Interviewer: What is the target, and where does the antibody sit on it?

Designer: It is the PH domain of human pleckstrin homology domain-containing family B member 1. The site spans several strands and adjoining loops, mixing charged and hydrophobic residues. All structures and binding changes here are a model's predictions rather than observations.

Interviewer: The target sequence is: ALVRGGWLWRQSSILRRWKRNWFALWLDGTLGYYHDETAQDEEDRVLIHFNVRDIKIGPECHDVQPPEGRSRDGLLTVNLREGGRLHLCAETKDDALAWKTALLEANS

The starting antibody Fv is: VH: EVQLVQSGAEVKKPGSSVKVSCKASGGNFKRYFFSWVRQAPGQGLEWMGGINLDEGGANYAQKFQGRVTITADESTSTAYMELSSLRSEDTAVYYCARLRRGKNSVRSWGQGTLVTVSS VL: NFMLTQPHSVSESPGKTVTISCTRSSGHIAVSYIYWYQQRPGSAPTTVIYRDNKRPSGVPDRFSGSIDSSSNSASLTISGLKTEDEADYYCQSISLLFLLEVFGGGTKLTVL

Backbone model:
Amino acid sequence: ALVRGGWLWRQSSILRRWKRNWFALWLDGTLGYYHDETAQDEEDRVLIHFNVRDIKIGPECHDVQPPEGRSRDGLLTVNLREGGRLHLCAETKDDALAWKTALLEANS
Amino acid sequence: EVQLVQSGAEVKKPGSSVKVSCKASGGNFKRYFFSWVRQAPGQGLEWMGGINLDEGGANYAQKFQGRVTITADESTSTAYMELSSLRSEDTAVYYCARLRRGKNSVRSWGQGTLVTVSS
Amino acid sequence: NFMLTQPHSVSESPGKTVTISCTRSSGHIAVSYIYWYQQRPGSAPTTVIYRDNKRPSGVPDRFSGSIDSSSNSASLTISGLKTEDEADYYCQSISLLFLLEVFGGGTKLTVL
């Protein structure tokens, strides 16, 4: 069952390029990202359940710049306990906060 | 089914370099994740690194960091792996492998390239 | 950084069922997808399971994959063993998000 879905910018791990993906947080605590909102063409997934160390939003995010033309307000960085960082950017500050809330709830 | 065709076997001297090619047919080259995996005689599979043009780069196993360079040429649909400062322990079959993004992400393997490092 | 540990060898009779384990040393097994490969002598590996439990076209349904969070492991199960199943089997963890891959050490399956 879907907990939250939406488009986010995702920064690639090597060259740190911003790409758009449709993200889905599922009830089982996995976060998948997809080519589009049909959620049929999954590119990869990440376990969130018990795996989030912390989440930073907006001006709390450091060592990252938003996609060209976007403000820092939408930035969202997910730091995982078992390693790895997801640098994301939502459309608005409110959207970033909603994602943070959903991800923290899935972590429990 | 996508076909991965690798360059032919090579015999090299210690201290030299080797560059193995892997030509992919079919599909959208930029969407594929290409990996280089080697197998020494009688040993298991060992990941060396990978590349994806849509993600904008390559990543390497720590063991090979500094000695391996993985590149790709979209215009020829070819991935490359170059290993420098060769030693006898680098004698192995080198495989390229490809993973398609999306729901049918089945890994395809090239035929392998034997690289023999002998003095 | 983590390791995937497989038994060095397993054996079983034709018609029986074998399970090959793949245990992750640190971090959770479910963080990344698990793939399974078959390699016959002198040949390139071929995929028998992708994304934990899915079979590529042409792979018999007697091959199955599973994940067990409690033991932090993945398993390849082959039922109805045939002599043609005799091969080396490797598990692999693949993270496309982080462009990182880890192979298990491999398991030699003997069908006696």

Numbering is sequential along each chain. What does heavy D54Y do in CDR-H2?

Designer: It ranks worse than the start. The backbone hydrogen bond to target K19 survives, but neighbouring heavy E55 loses its salt bridge to that lysine and its hydrogen bond to target S12. The bulky ring may unsettle the loop.

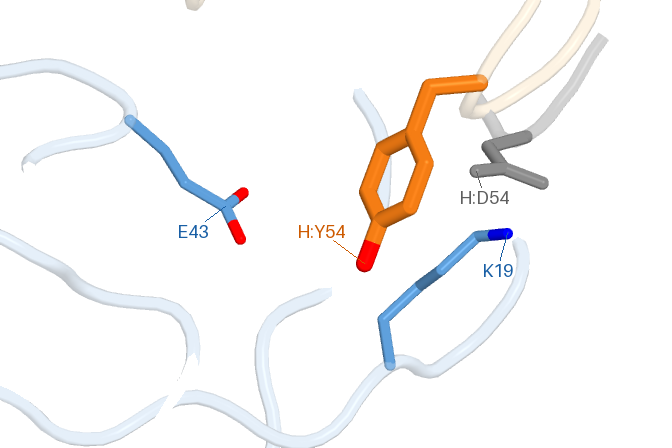
Heavy D54Y, with the old side chain gray, the new one orange, and target K19 and E43 blue. Each close-up shows one of several predicted models, with close polar atoms joined by dashes; the text follows the consensus of the predictions, so the two can differ.

Interviewer: And heavy G56I, in the same loop?

Designer: The ranking hardly moves. Glycine only grazes target L15, while isoleucine forms a backbone hydrogen bond with it and rests against target I14. The salt bridge to target K19 passes from heavy E55 to heavy D54, all without net benefit.

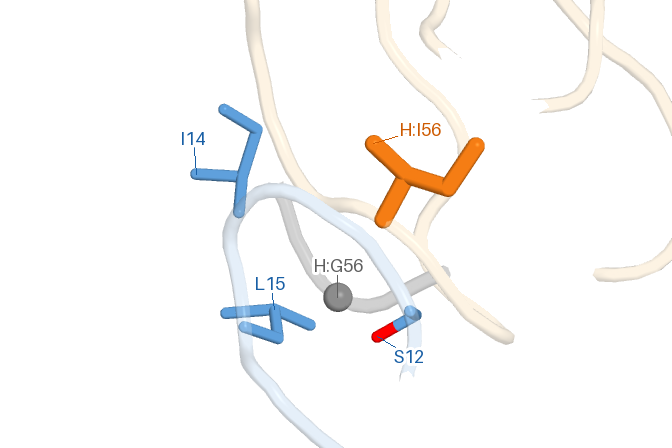
Heavy G56I near target S12, I14 and L15, with the old binder laid onto the new pose.

Interviewer: What about light S32E in CDR-L1?

Designer: That is a poorer predicted binder. Like serine, glutamate only brushes target R45, so the added charge earns no salt bridge. Light R51 also loses a hydrogen bond to the backbone of target E43.

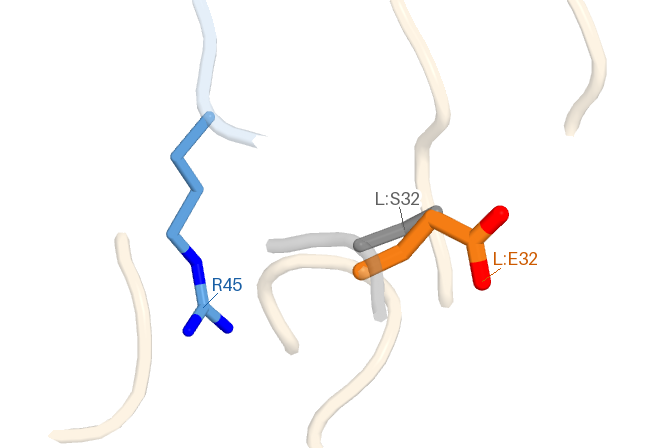
Light S32E beside target R45.

Interviewer: How does nearby light A30Q fare?

Designer: It ranks about the same. The backbone hydrogen bond to target R45 stays, and the longer side chain reaches target L47 to little effect.

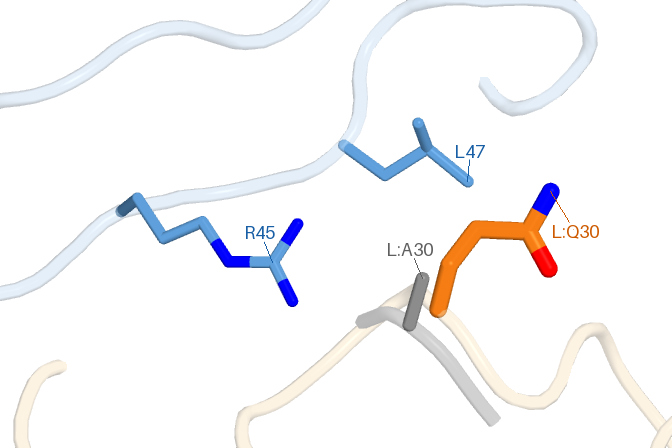
Light A30Q with target R45 and L47.

Interviewer: What follows from light D52S in CDR-L2?

Designer: It ranks far worse. Aspartate forms a salt bridge with target R45, whereas neutral serine holds no lasting contact. That charge pair appears important in this design.

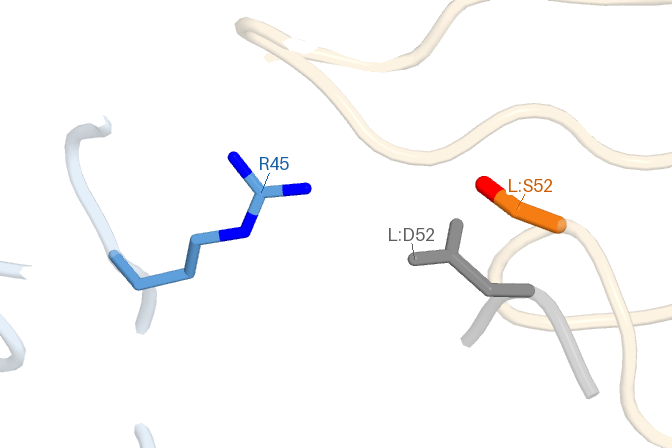
Light D52S and target R45.

Interviewer: And heavy R101I in CDR-H3?

Designer: This is a far better predicted binder and becomes the current lead. Arginine pairs with target E43, but also brings positive charge close to target R10 and K19. Isoleucine lies against target E43 uncharged, so relief from repulsion probably outweighs the lost salt bridge.

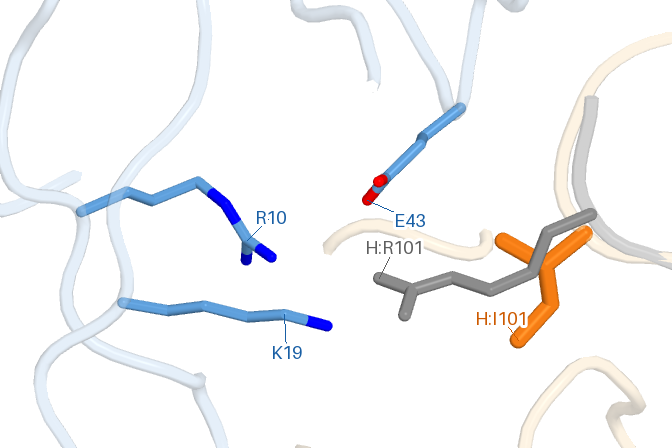
Heavy R101I among target R10, K19 and E43.

Interviewer: On that background, what does heavy G57F do in CDR-H2?

Designer: It ranks far worse. Phenylalanine presses against target I14 and L15, which glycine only skims, but light L97 loses its backbone hydrogen bond to target S13. Extra contact in one place can come with a loss in another.

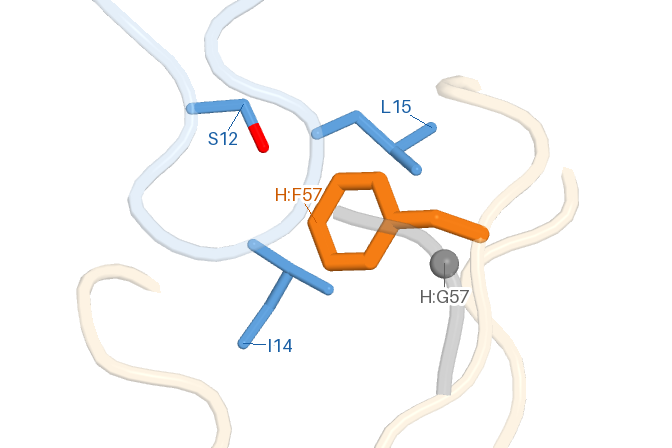
Heavy G57F near target S12, I14 and L15.

Interviewer: How about the more flexible heavy G57M?

Designer: Again, a much poorer predicted binder than the current lead. Methionine meets target S12 and L15, and light L97 gains contact with target V46, yet the same bond to target S13 disappears.

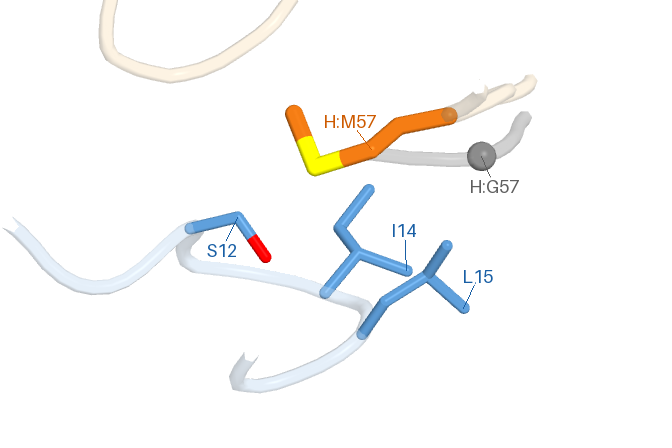
Heavy G57M with target S12, I14 and L15.

Interviewer: Where does light L96I, in CDR-L3, land?

Designer: It ranks better and is carried forward. Both isomers lie against target D44 and hydrogen-bond to it through the backbone. Light V31 gains contact with target E82, which may reflect a subtly better fit, though the local contacts do not explain the gain.

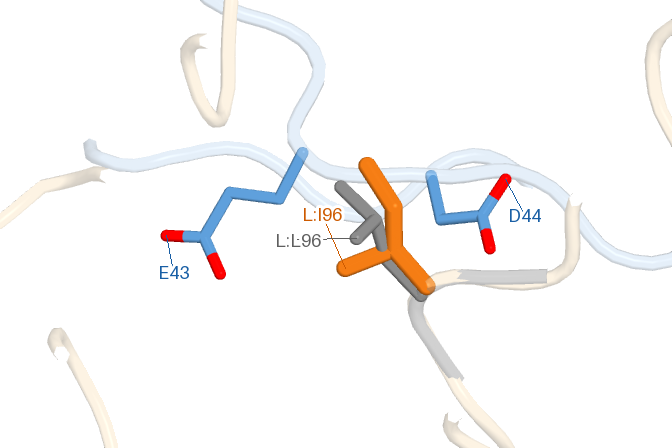
Light L96I beside target E43 and D44.

Interviewer: The next step is heavy F33V, in CDR-H1. What happens?

Designer: We get a better predicted binder, and the mutation joins the current lead. Neither residue keeps a contact with the target. An effect on loop shape is possible, but the contacts give no answer.

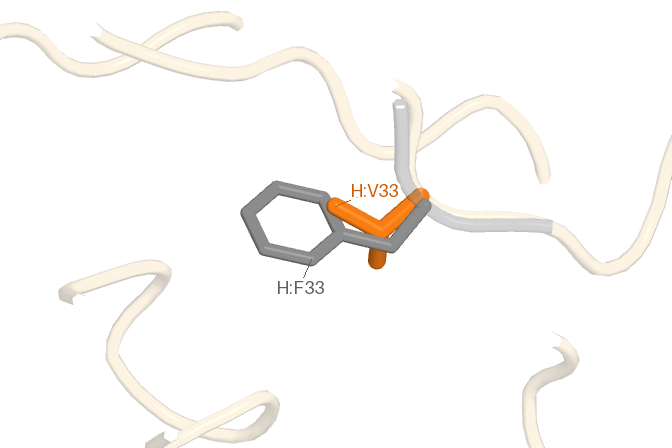
Heavy F33V, with no target residue close enough to draw.

Interviewer: What about a positive charge in CDR-H2, with heavy G57K?

Designer: That ranks far worse. Lysine scarcely reaches target S12, and light L97 again loses its bond to target S13. Aromatic, flexible and charged replacements all share that loss, suggesting the position needs glycine's small size or backbone freedom.

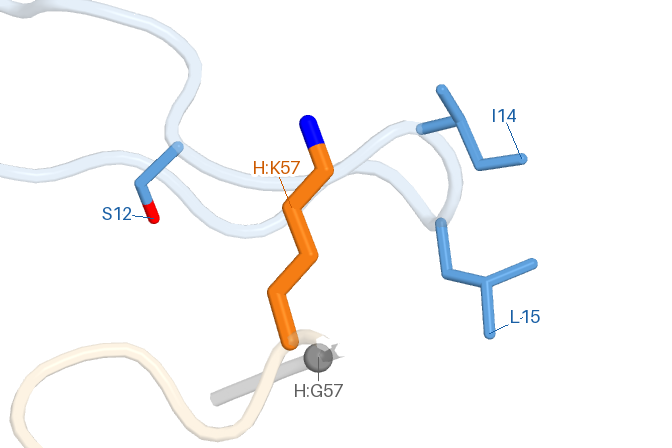
Heavy G57K alongside target S12, I14 and L15.

Interviewer: And heavy E55D, in that loop too?

Designer: It ranks level with the current lead, so glutamate stays. The shorter acid gives up salt bridges to target R10 and K19, still touches target S12, and adds a backbone hydrogen bond to target R17. New contacts from heavy D54 to target K19 and heavy R31 to target H35 may help compensate.

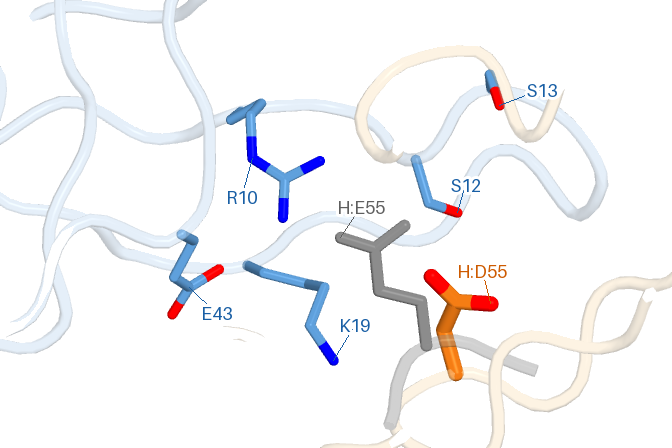
Heavy E55D with target R10, S12, S13, K19 and E43.

Interviewer: How does light D52S fare on the current lead?

Designer: This time it ranks about the same, and is not kept. The salt bridge to target R45 vanishes as before, but light V31 gains a backbone hydrogen bond to that arginine, perhaps covering the loss. A mutation's cost can depend on the rest of the design.

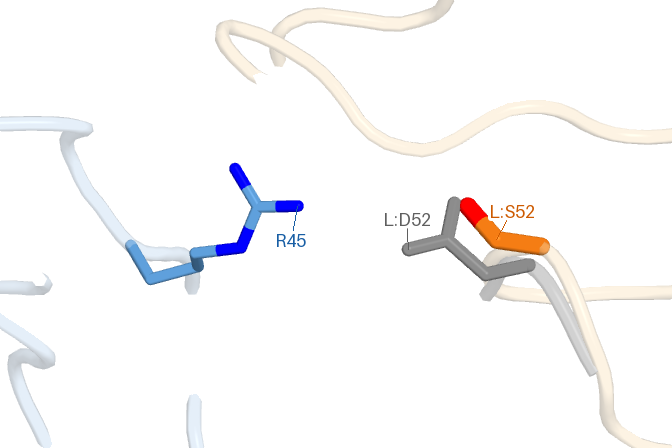
Light D52S next to target R45.

Interviewer: What does light F98P do in CDR-L3?

Designer: It makes a far poorer predicted binder. Phenylalanine covers target L80, G84 and R85, while proline only grazes target S13 and G84. The light L97 bond to target S13 and the heavy E55 salt bridge to target K19 also go. Proline probably both removes hydrophobic coverage and distorts the loop.

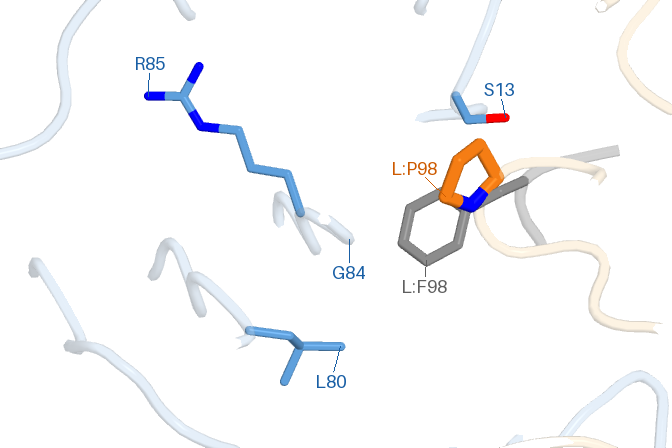
Light F98P near target S13, L80, G84 and R85.

Interviewer: And light H28R in CDR-L1?

Designer: The ranking is essentially unchanged, and histidine stays. Arginine trades contact with target L47 for hydrogen bonds to the backbone of target H49 and F50, apparently an even exchange.

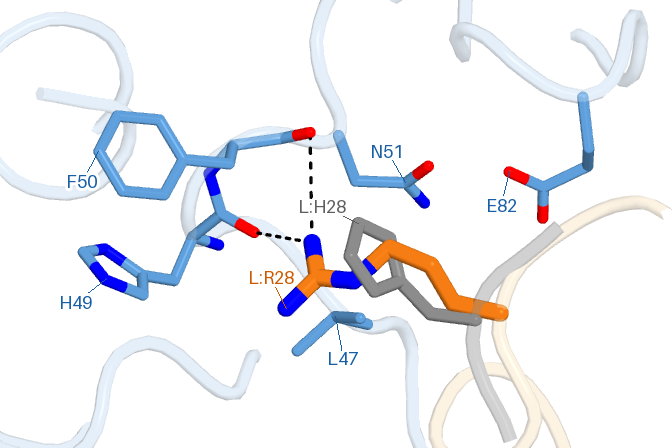
Light H28R among target L47, H49, F50, N51 and E82.

Interviewer: What comes of light S95Y in CDR-L3?

Designer: It ranks worse. Serine brushes target D44, and tyrosine adds only a faint touch of target N51. Some contacts form elsewhere, but light H28 leaves target L47, light D52 loses its salt bridge to target R45, and light L97 leaves target L86. The ring may shift how the light chain sits.

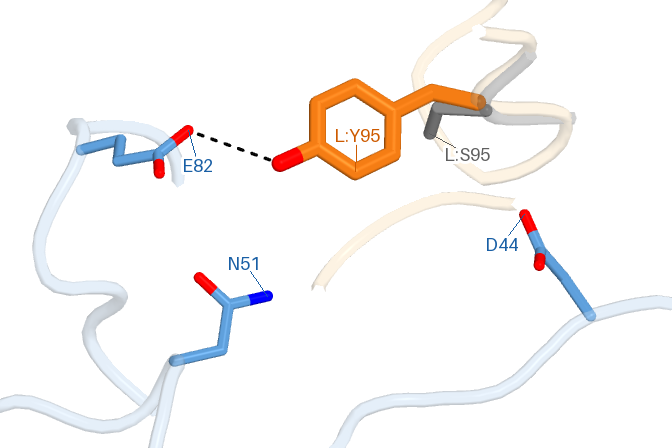
Light S95Y with target D44, N51 and E82.

Interviewer: How about light L97I, two positions along?

Designer: It ranks about level, so leucine remains. Both keep backbone hydrogen bonds to target S13 and D44 and rest on target Y33. One hydrophobic contact simply moves from target L86 to target V46.

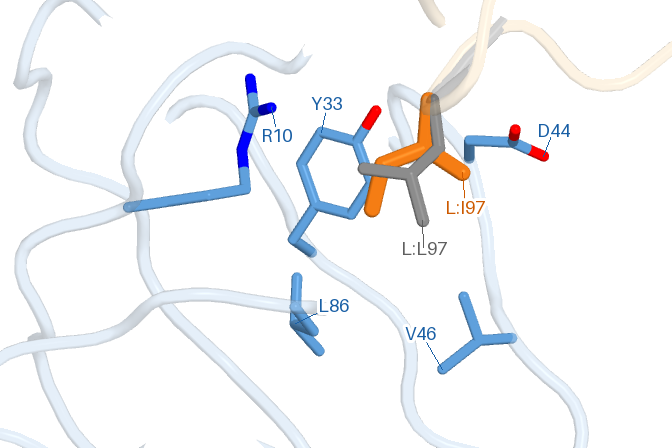
Light L97I among target R10, Y33, D44, V46 and L86.

Interviewer: And light A30L in CDR-L1?

Designer: It is neither a better nor a poorer predicted binder, and alanine stays. Like glutamine, leucine preserves the backbone bond to target R45 and adds contact with target L47. The backbone seems to matter more here than the side chain.

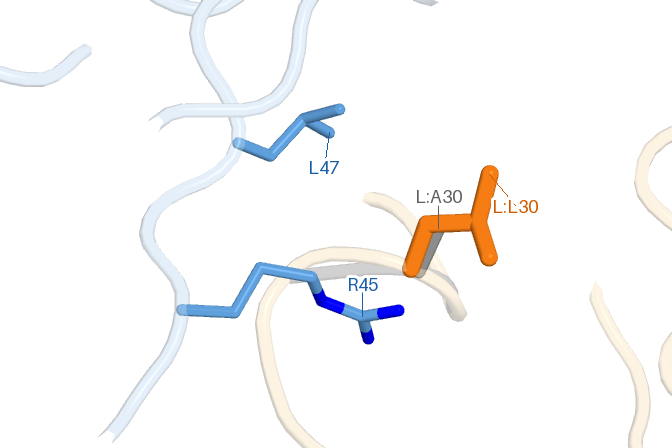
Light A30L beside target R45 and L47.

Interviewer: Which design ranks best overall?

Designer: The one with heavy F33V/R101I and light L96I, a far better predicted binder than the start, with a confidently modelled interface. Its sequence is: VH: EVQLVQSGAEVKKPGSSVKVSCKASGGNFKRYVFSWVRQAPGQGLEWMGGINLDEGGANYAQKFQGRVTITADESTSTAYMELSSLRSEDTAVYYCARLRIGKNSVRSWGQGTLVTVSS VL: NFMLTQPHSVSESPGKTVTISCTRSSGHIAVSYIYWYQQRPGSAPTTVIYRDNKRPSGVPDRFSGSIDSSSNSASLTISGLKTEDEADYYCQSISILFLLEVFGGGTKLTVL

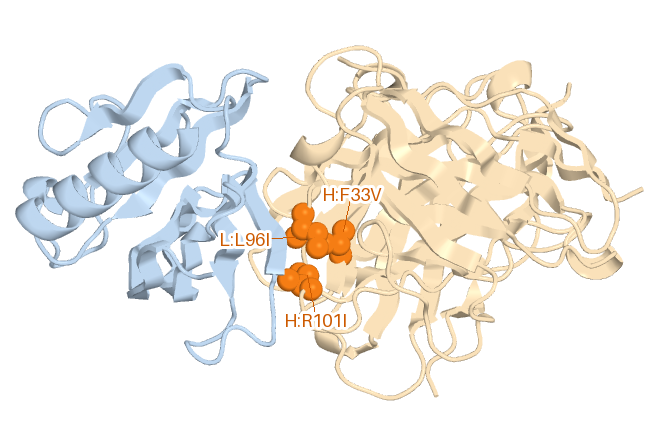
The whole final complex, with the target pale blue, the binder pale orange, and side chains that differ from the start as orange spheres.

Interviewer: So what does this target want from a binder?

Designer: The predictions favor a hydrophobic CDR-L3 held by backbone hydrogen bonds to target S13 and D44. That means isoleucine at light 96, leucine or isoleucine at light 97 against target Y33, and phenylalanine at light 98 over target L80, G84 and R85.

Around it, they favor charges matched to their surroundings. Heavy R31 and R100 pair with target D41, light R51 with target E42, and heavy D54 and E55 with target K19, the glutamate also reaching target R10. Light Y33 rests on target E42 and R45, and light D52 pairs with that arginine, though its value depends on the background. At heavy 101, where target E43 lies near basic residues, uncharged isoleucine ranks far better than arginine. Valine is preferred to phenylalanine at heavy 33, without direct contact.

They disfavor replacing heavy G57 with a large side chain, and putting tyrosine at heavy 54 or light 95, glutamate at light 32, or proline at light 98. Extra contact alone, as at heavy 56 or light 30, brings no predicted gain.